Changing a minibinder against RhaR, side chain by side chain

RhaR is a transcriptional activator from Enterobacteriaceae, and the sequence used here may be just one domain of it. The binding site was a mostly helical surface mixing hydrophobic and polar side chains, and a 66-residue minibinder met it with its first and third helices. All structures and binding outcomes here were computer predictions, not measurements.

Target sequence: MDKLITALANSLECPFALDAFCQQEQCSERVLRQQFRAQTGMTINQYLRQVRICHAQYLLQHSPLMISEISMQCGFEDSNYFSVVFTRETGMTPSQWRHLSNQSD

Starting binder: SPNEESLEFIKRILRAEGKAIGASDEAIERALRRLEETSRALGLNPQEMMKARQEILFEMFIELAQ

In silico complex, binder last:
């Protein structure tokens, strides 16, 4: 489980694939999903989305990168999907978030 | 207990996240103390602890930007 936690925390710039992780570590995907949900109350996929959105909020505030570039750096291959997820998780669009965060600049 | 195990697991998550973003050891330890205090106030519910973790992680991000 420690290796899973480390891999998840370091997956901000690289796609994490649970099936590939489980094949490499020779462990049961179902067991890891069950254990993670039991400890956290959320799925691994819900966690990954939240972490990537948190990183995106940081980049929107502290970089001039375009929305599409931020989506790619946060592990989203589709910037339209990124915008939908970001809005759902934060209550505002990526552009609205950046504008609000930069008002005192 | 099961809720104490969840707290320790979620603290391990937050520690790994703090290291991944480059936070200092001091900042990580403050974050972990705050997570434990908040989690105990909320009754050690795993979903509420993960929500608290998310808020603390974002604050750590903001502090690094300062």
């Amino acid at each position: 489980m420690d290796k899973l936690i480390t891999a998840l925390a370091n997956s901000l710039e690289c796609p994490f694939a649970l099936d590939a992780f489980c094949q490499q570590e020779q462990c049961s995907e179902r067991v890891l999903r069950q254990q993670f949900r039991a400890q956290t109350g959320m799925t691994i996929n819900q966690y990954l989305r939240q972490v990537r959105i948190c990183h995106a909020q940081y980049l929107l505030q502290h970089s001039p990168l375009m929305i599409s570039e931020i989506s790619m750096q946060c592990g989203f291959e589709d910037s339209n999907y990124f915008s939908v997820v970001f809005t759902r998780e934060t209550g505002m669009t990526p552009s609205q978030w950046r504008h609000l965060s930069n008002q005192s600049d | 207990s099961p809720n104490e195990e969840s707290l320790e697991f979620i603290k391990r998550i937050l520690r790994a996240e703090g290291k991944a973003i480059g936070a200092s050891d001091e900042a990580i330890e403050r974050a972990l103390r705050r997570l434990e205090e908040t989690s105990r106030a909320l009754g050690l519910n795993p979903q509420e602890m993960m929500k608290a973790r998310q808020e603390i992680l974002f604050e750590m991000f903001i502090e690094l930007a300062q």

Each trial changed the best design so far, called the parent, and was compared with it. Changes are given in binder numbering.

Trial 1 made F9H and E17P, and by the model's reckoning the variant was a far weaker binder than the parent. Binder Phe9 had nestled among target Met1, Ile5, Phe36, Gln39 and Thr40, while binder Glu17 lay against target Ala9 and Tyr47 and hydrogen bonded to the latter. The variant could not be placed reliably. Histidine is polar for such a greasy patch and proline disrupts helices, so either could have been responsible.

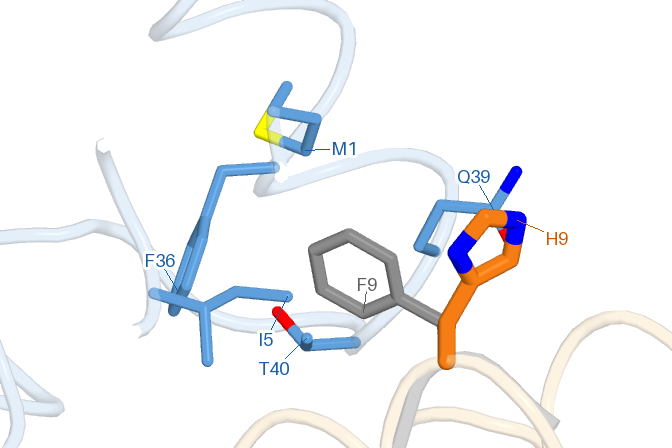
F9H laid onto the parent's pose near target Met1, Ile5 and Phe36, with the old side chain gray, the new one orange and target residues blue. In every panel, a dashed line is a polar contact in that particular model; the description keeps to bonds found in a majority of the models.

Trial 2 made Q47I and F58Y, which the model suggested left affinity about where it was. Binder Ile47 still touched target Gly41 but could not keep glutamine's hydrogen bond to that backbone. The binder's new Tyr58 retained phenylalanine's contacts with target Cys54, Gln57 and Trp97 and added a hydrogen bond to target Gln61. The loss and gain may have cancelled, or neither mattered much. The parent stayed.

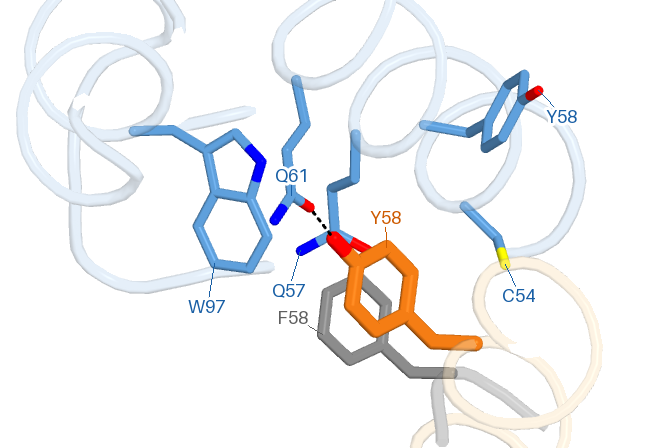
F58Y beside target Cys54, Gln57, Gln61 and Trp97.

In trial 3, A16Y and E17L brought a large loss of predicted affinity. Binder Ala16 had only grazed target Ile5 and Ala9, and the variant had no dependable pose. Tyrosine may have been too big there, and leucine could not replace Glu17's hydrogen bond to target Tyr47. Both replacements of Glu17 thus accompanied large losses, though neither was tested alone.

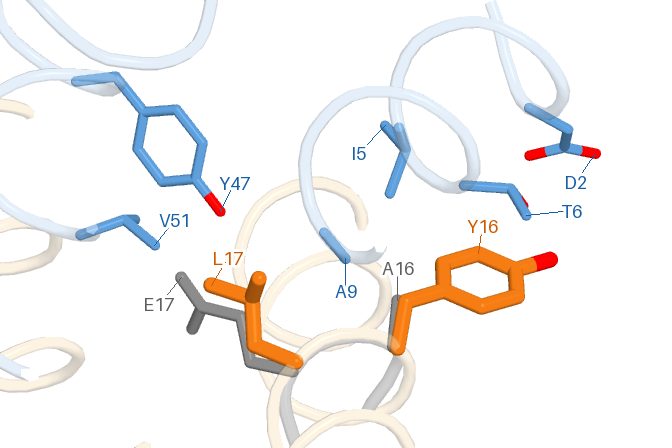
A16Y and E17L laid onto the parent's pose near target Ile5, Ala9 and Tyr47.

Trial 4 made F58K and F61Y, and the model rated the variant a stronger binder than the parent. Binder Lys58 merely brushed target Cys54, giving up the phenylalanine's packing. Binder Tyr61 kept the ring against target Cys54, His55 and Tyr58 and added a hydrogen bond to His55. A hydroxyl that finds a partner without disturbing the packing is a plausible source of the gain, but lysine may have contributed. Both changes were carried forward.

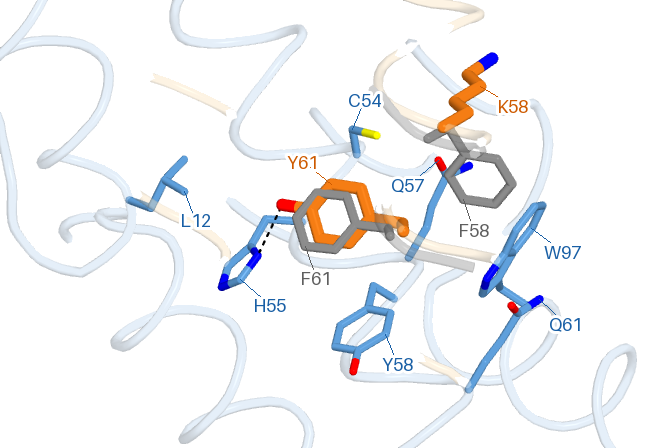
F58K and F61Y with target Cys54, His55, Tyr58 and Trp97.

Trial 5 made E5H and I21F, which the model suggested left affinity lower than before. Binder position 5, in a loop, hardly reached target Gln39 with either side chain. Phe21, on the binder's first helix, pressed against target Leu12, which isoleucine had only skimmed. That added contact did not explain the drop, and the parent was kept.

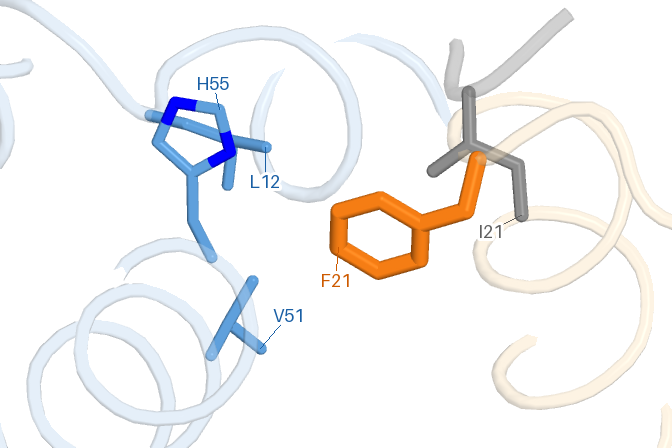
I21F near target Leu12, Val51 and His55.

With M50E and R53A in trial 6, much of the predicted affinity was lost. Binder Met50 had rested on target Thr40, Met42 and Tyr47, and binder Arg53 had leaned on that same tyrosine while hydrogen bonding to target Gln50. No convincing complex emerged. Burying a charge in methionine's place was probably costly, and alanine lacked arginine's reach.

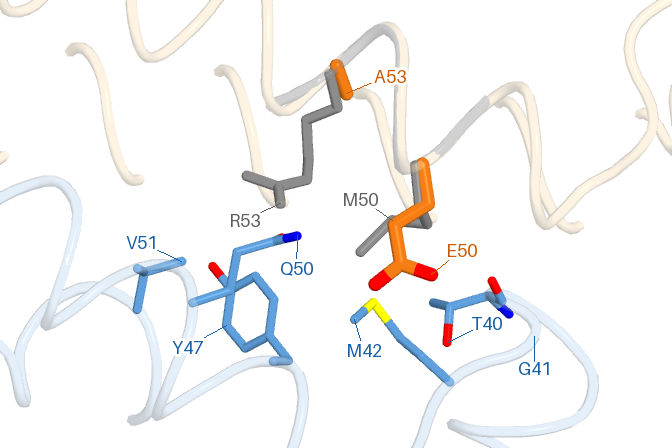
M50E and R53A laid onto the parent's pose near target Met42, Tyr47 and Gln50.

Trial 7 made E5T and Q54F, giving a stronger binder than the parent by the model's reckoning. Binder Thr5 remained at the fringe of target Gln39. Binder Gln54 had contacted target Gln50, whereas Phe54 covered both Gln50 and Cys54, and a hydrophobic side chain likely suited that cysteine. Elsewhere, binder Arg12 gained packing on target Ile5, while binder Gln47, Arg53 and Leu57 each lost some. Both changes went into the new parent.

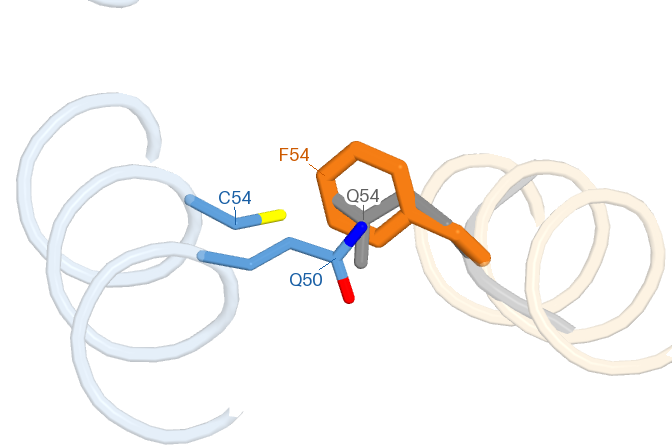
Q54F beside target Gln50 and Cys54.

In trial 8, the model suggested that F54W and A65G lowered affinity. Binder Trp54 kept target Gln50 but exchanged Cys54 for Ile53 and a hydrogen bond to the Glu89 backbone. Binder Gly65 lost alanine's contact with target His62, and binder Tyr61 came away from target His55. The larger ring, or glycine's poor support for a helix, may have unseated this end of the binder.

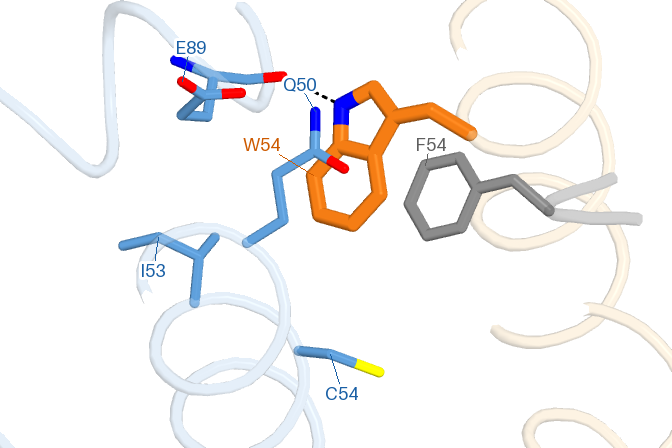
F54W among target Gln50, Ile53, Cys54 and Glu89.

Trial 9 made A16R and A65Y, and predicted affinity fell sharply. Binder Arg16 reached target Ile5, but binder Tyr65 only glanced off target Tyr58 and His62, where alanine had sat against His62. The contacts did not account for so large a fall. Still, this was another large loss with a bulky residue at binder position 16, hinting at limited room.

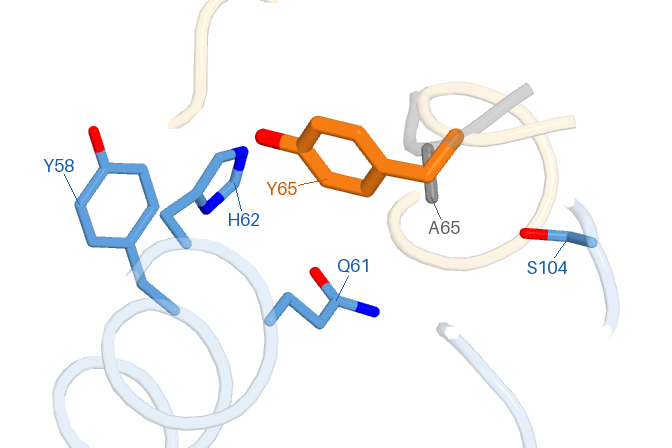
A65Y near target Tyr58 and His62, with the parent laid onto the new pose.

Trial 10 made I13F and F54H, which the model judged to give a weaker binder than the parent. Binder Phe13 kept isoleucine's contacts with target Ile5, Phe36 and Tyr47 and added Leu8, but binder Ala20 lost target Ala9. Binder His54 touched the same target Gln50 and Cys54 as phenylalanine. The extra bulk may have nudged the first helix, or the more polar ring may have been a poorer cover for the cysteine.

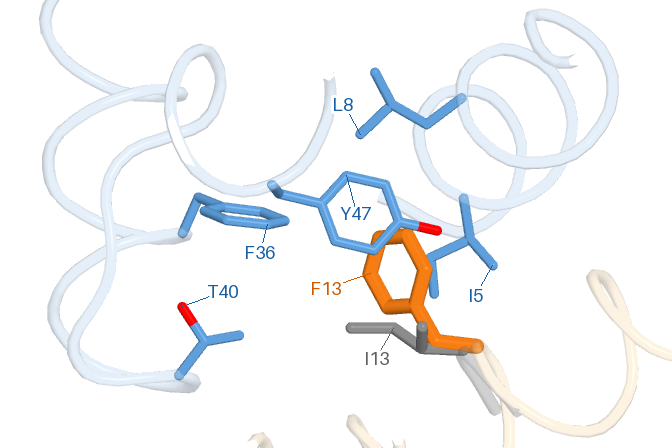
I13F among target Ile5, Leu8, Phe36 and Tyr47.

Trial 11 made Q47R and Y61R, and the model suggested that affinity ended up lower. Binder Arg47 made hydrogen bonds with the backbone of target Thr40 and Gly41 and lay against Met42, where glutamine had made little contact. Binder Arg61 kept the bond to target His55 and formed a salt bridge with Glu13, but left Cys54. Exposed polar contacts compete with water, so these may not have repaid the loss of the ring.

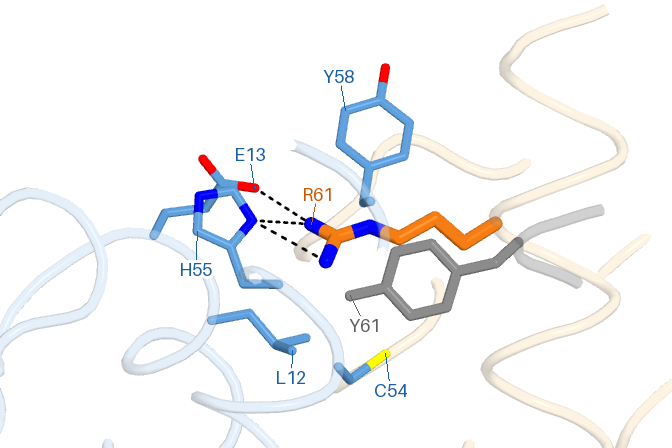
Y61R with target Glu13, Cys54, His55 and Tyr58.

As a result of M50F and Y61L in trial 12, a great deal of predicted affinity was lost. Binder Phe50 added target Phe36 to methionine's contacts. Binder Leu61 stayed on target Cys54 and Tyr58 and picked up Gln57 and Gln61, but lost His55 altogether. Binder Ala20 and Ala65 also lost their packing, suggesting that a rigid ring at 50 or a missing one at 61 altered how the helices sat.

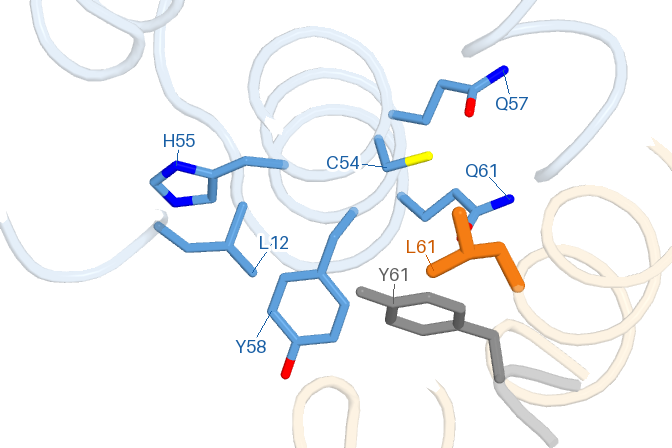
Y61L near target Cys54, His55, Gln57 and Tyr58.

Trial 13 made E4T and F54L, and by the model's reckoning the variant was about as good a binder as the parent. Binder Thr4 dropped the backbone hydrogen bond that Glu4 had made to target Gln39. Binder Leu54 covered target Gln50 and Cys54 as phenylalanine had, suggesting that a hydrophobic side chain of suitable size mattered more than aromaticity. The parent was retained.

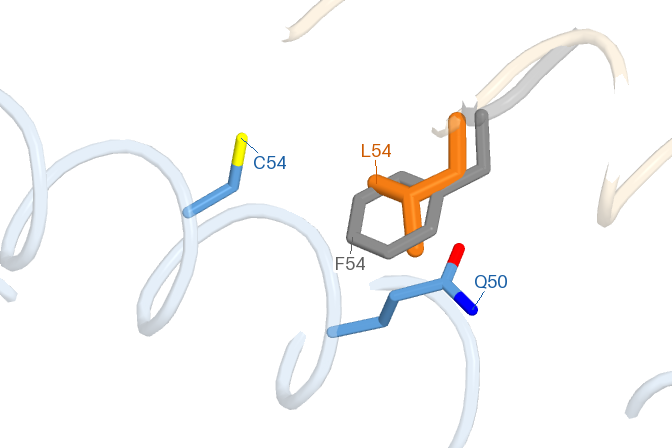
F54L beside target Gln50 and Cys54.

Trial 14 made L57V and A65I, which left modelled affinity lower than before. Binder position 57 was marginal with either residue. Binder Ile65 moved from target His62 to Gln61 and Ser101, and despite new contacts with target Glu89 and Trp97, the binder's Tyr61 lost its hold on target His55. Two branched side chains, both less suited to a helix than the originals, may have shifted the third helix.

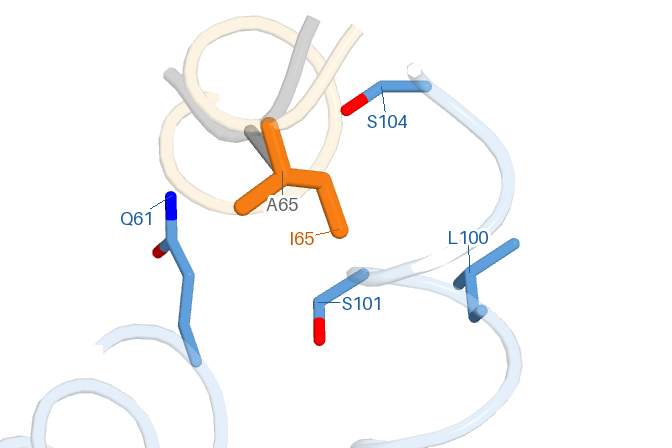
A65I near target Gln61 and Ser101, with the parent laid onto the new pose.

With E4Q and T5R in trial 15, predicted affinity was essentially neither gained nor lost. Binder Gln4 lacked the backbone hydrogen bond to target Gln39, and binder Arg5 scarcely met that residue, just like threonine. This loop seemed tolerant even of altered charge, and the parent stayed.

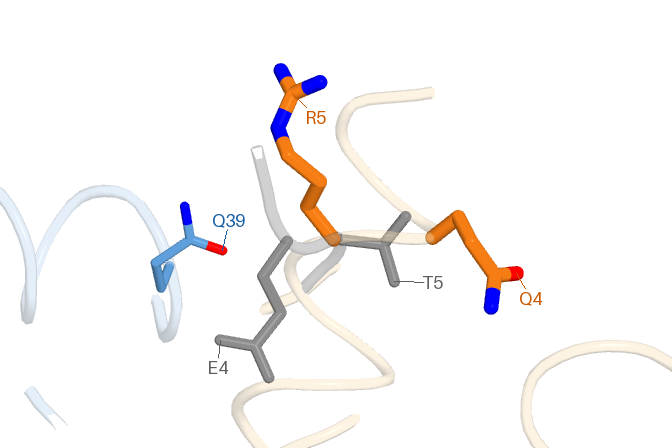
E4Q and T5R near target Gln39.

Trial 16 made S6N and P46Q, and the model put the variant roughly level with the parent. Binder Asn6 still touched target Gln39 but lost serine's hydrogen bonds to it. Binder Gln46 kept proline's contact with target Thr40, added Gln39 and bonded to the Ala38 backbone. One set of polar contacts may have offset the other, and neither change was kept.

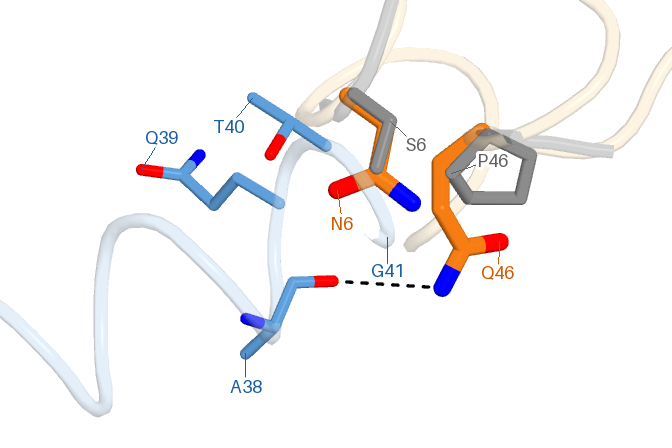
S6N and P46Q by target Ala38, Gln39 and Thr40.

Trial 17 made L57M and Y61W, which the model suggested reduced affinity. Binder Met57 reached target Cys54, whereas leucine had only brushed Val51. Binder Trp61 lay on target Cys54 and Tyr58 but neither touched nor bonded to His55. A larger ring apparently could not stand in for tyrosine's well-placed hydroxyl.

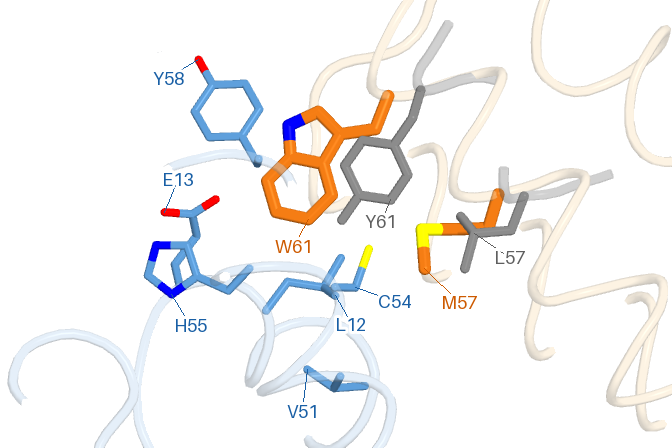
L57M and Y61W near target Cys54, His55 and Tyr58.

The best design overall came from trial 7 and carried E5T, Q54F, F58K and F61Y. It was predicted to bind better than the starting design, with a confidently modelled interface.

Final binder: SPNETSLEFIKRILRAEGKAIGASDEAIERALRRLEETSRALGLNPQEMMKARFEILKEMYIELAQ

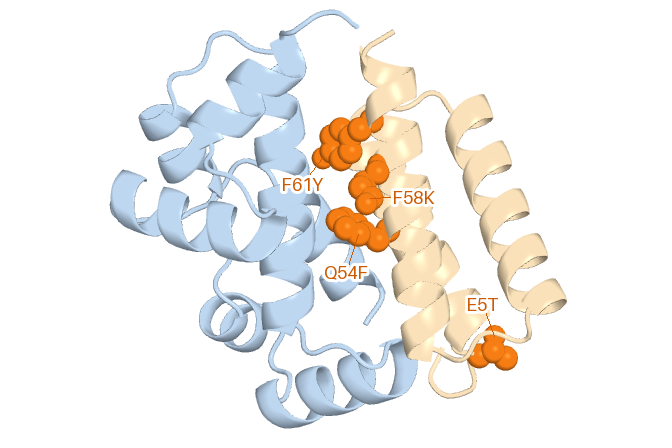
The final complex, with the target pale blue, the binder pale orange and the side chains that differ from the start as orange spheres.

Since every change came paired with another, preferences at single positions remain inferences. On the binder's first helix, the predictions favored hydrophobic Phe9 and Ile13 against target Ile5 and Phe36, with Glu17 hydrogen bonding to target Tyr47. Binder Arg12 supplied a salt bridge to target Asp2, though it was never varied. On the third helix, they favored flexible, nonpolar Met50 over target Met42 and Tyr47, Arg53 reaching target Gln50, and phenylalanine or leucine at 54 over target Gln50 and Cys54. At binder position 61 they favored tyrosine, the only residue tried that both covered target Cys54 and bonded to His55, and at 65 a small alanine beside target His62.

The predictions argued against proline or leucine at binder position 17, bulk at 16, a charge or ring at 50, tryptophan or histidine at 54, and any of the replacements tried for Tyr61 or Ala65. Binder positions 4 to 6 and 46 were more forgiving. Extra contacts alone did not signal better predicted binding, especially when the existing packing or the bond to target His55 was given up for them.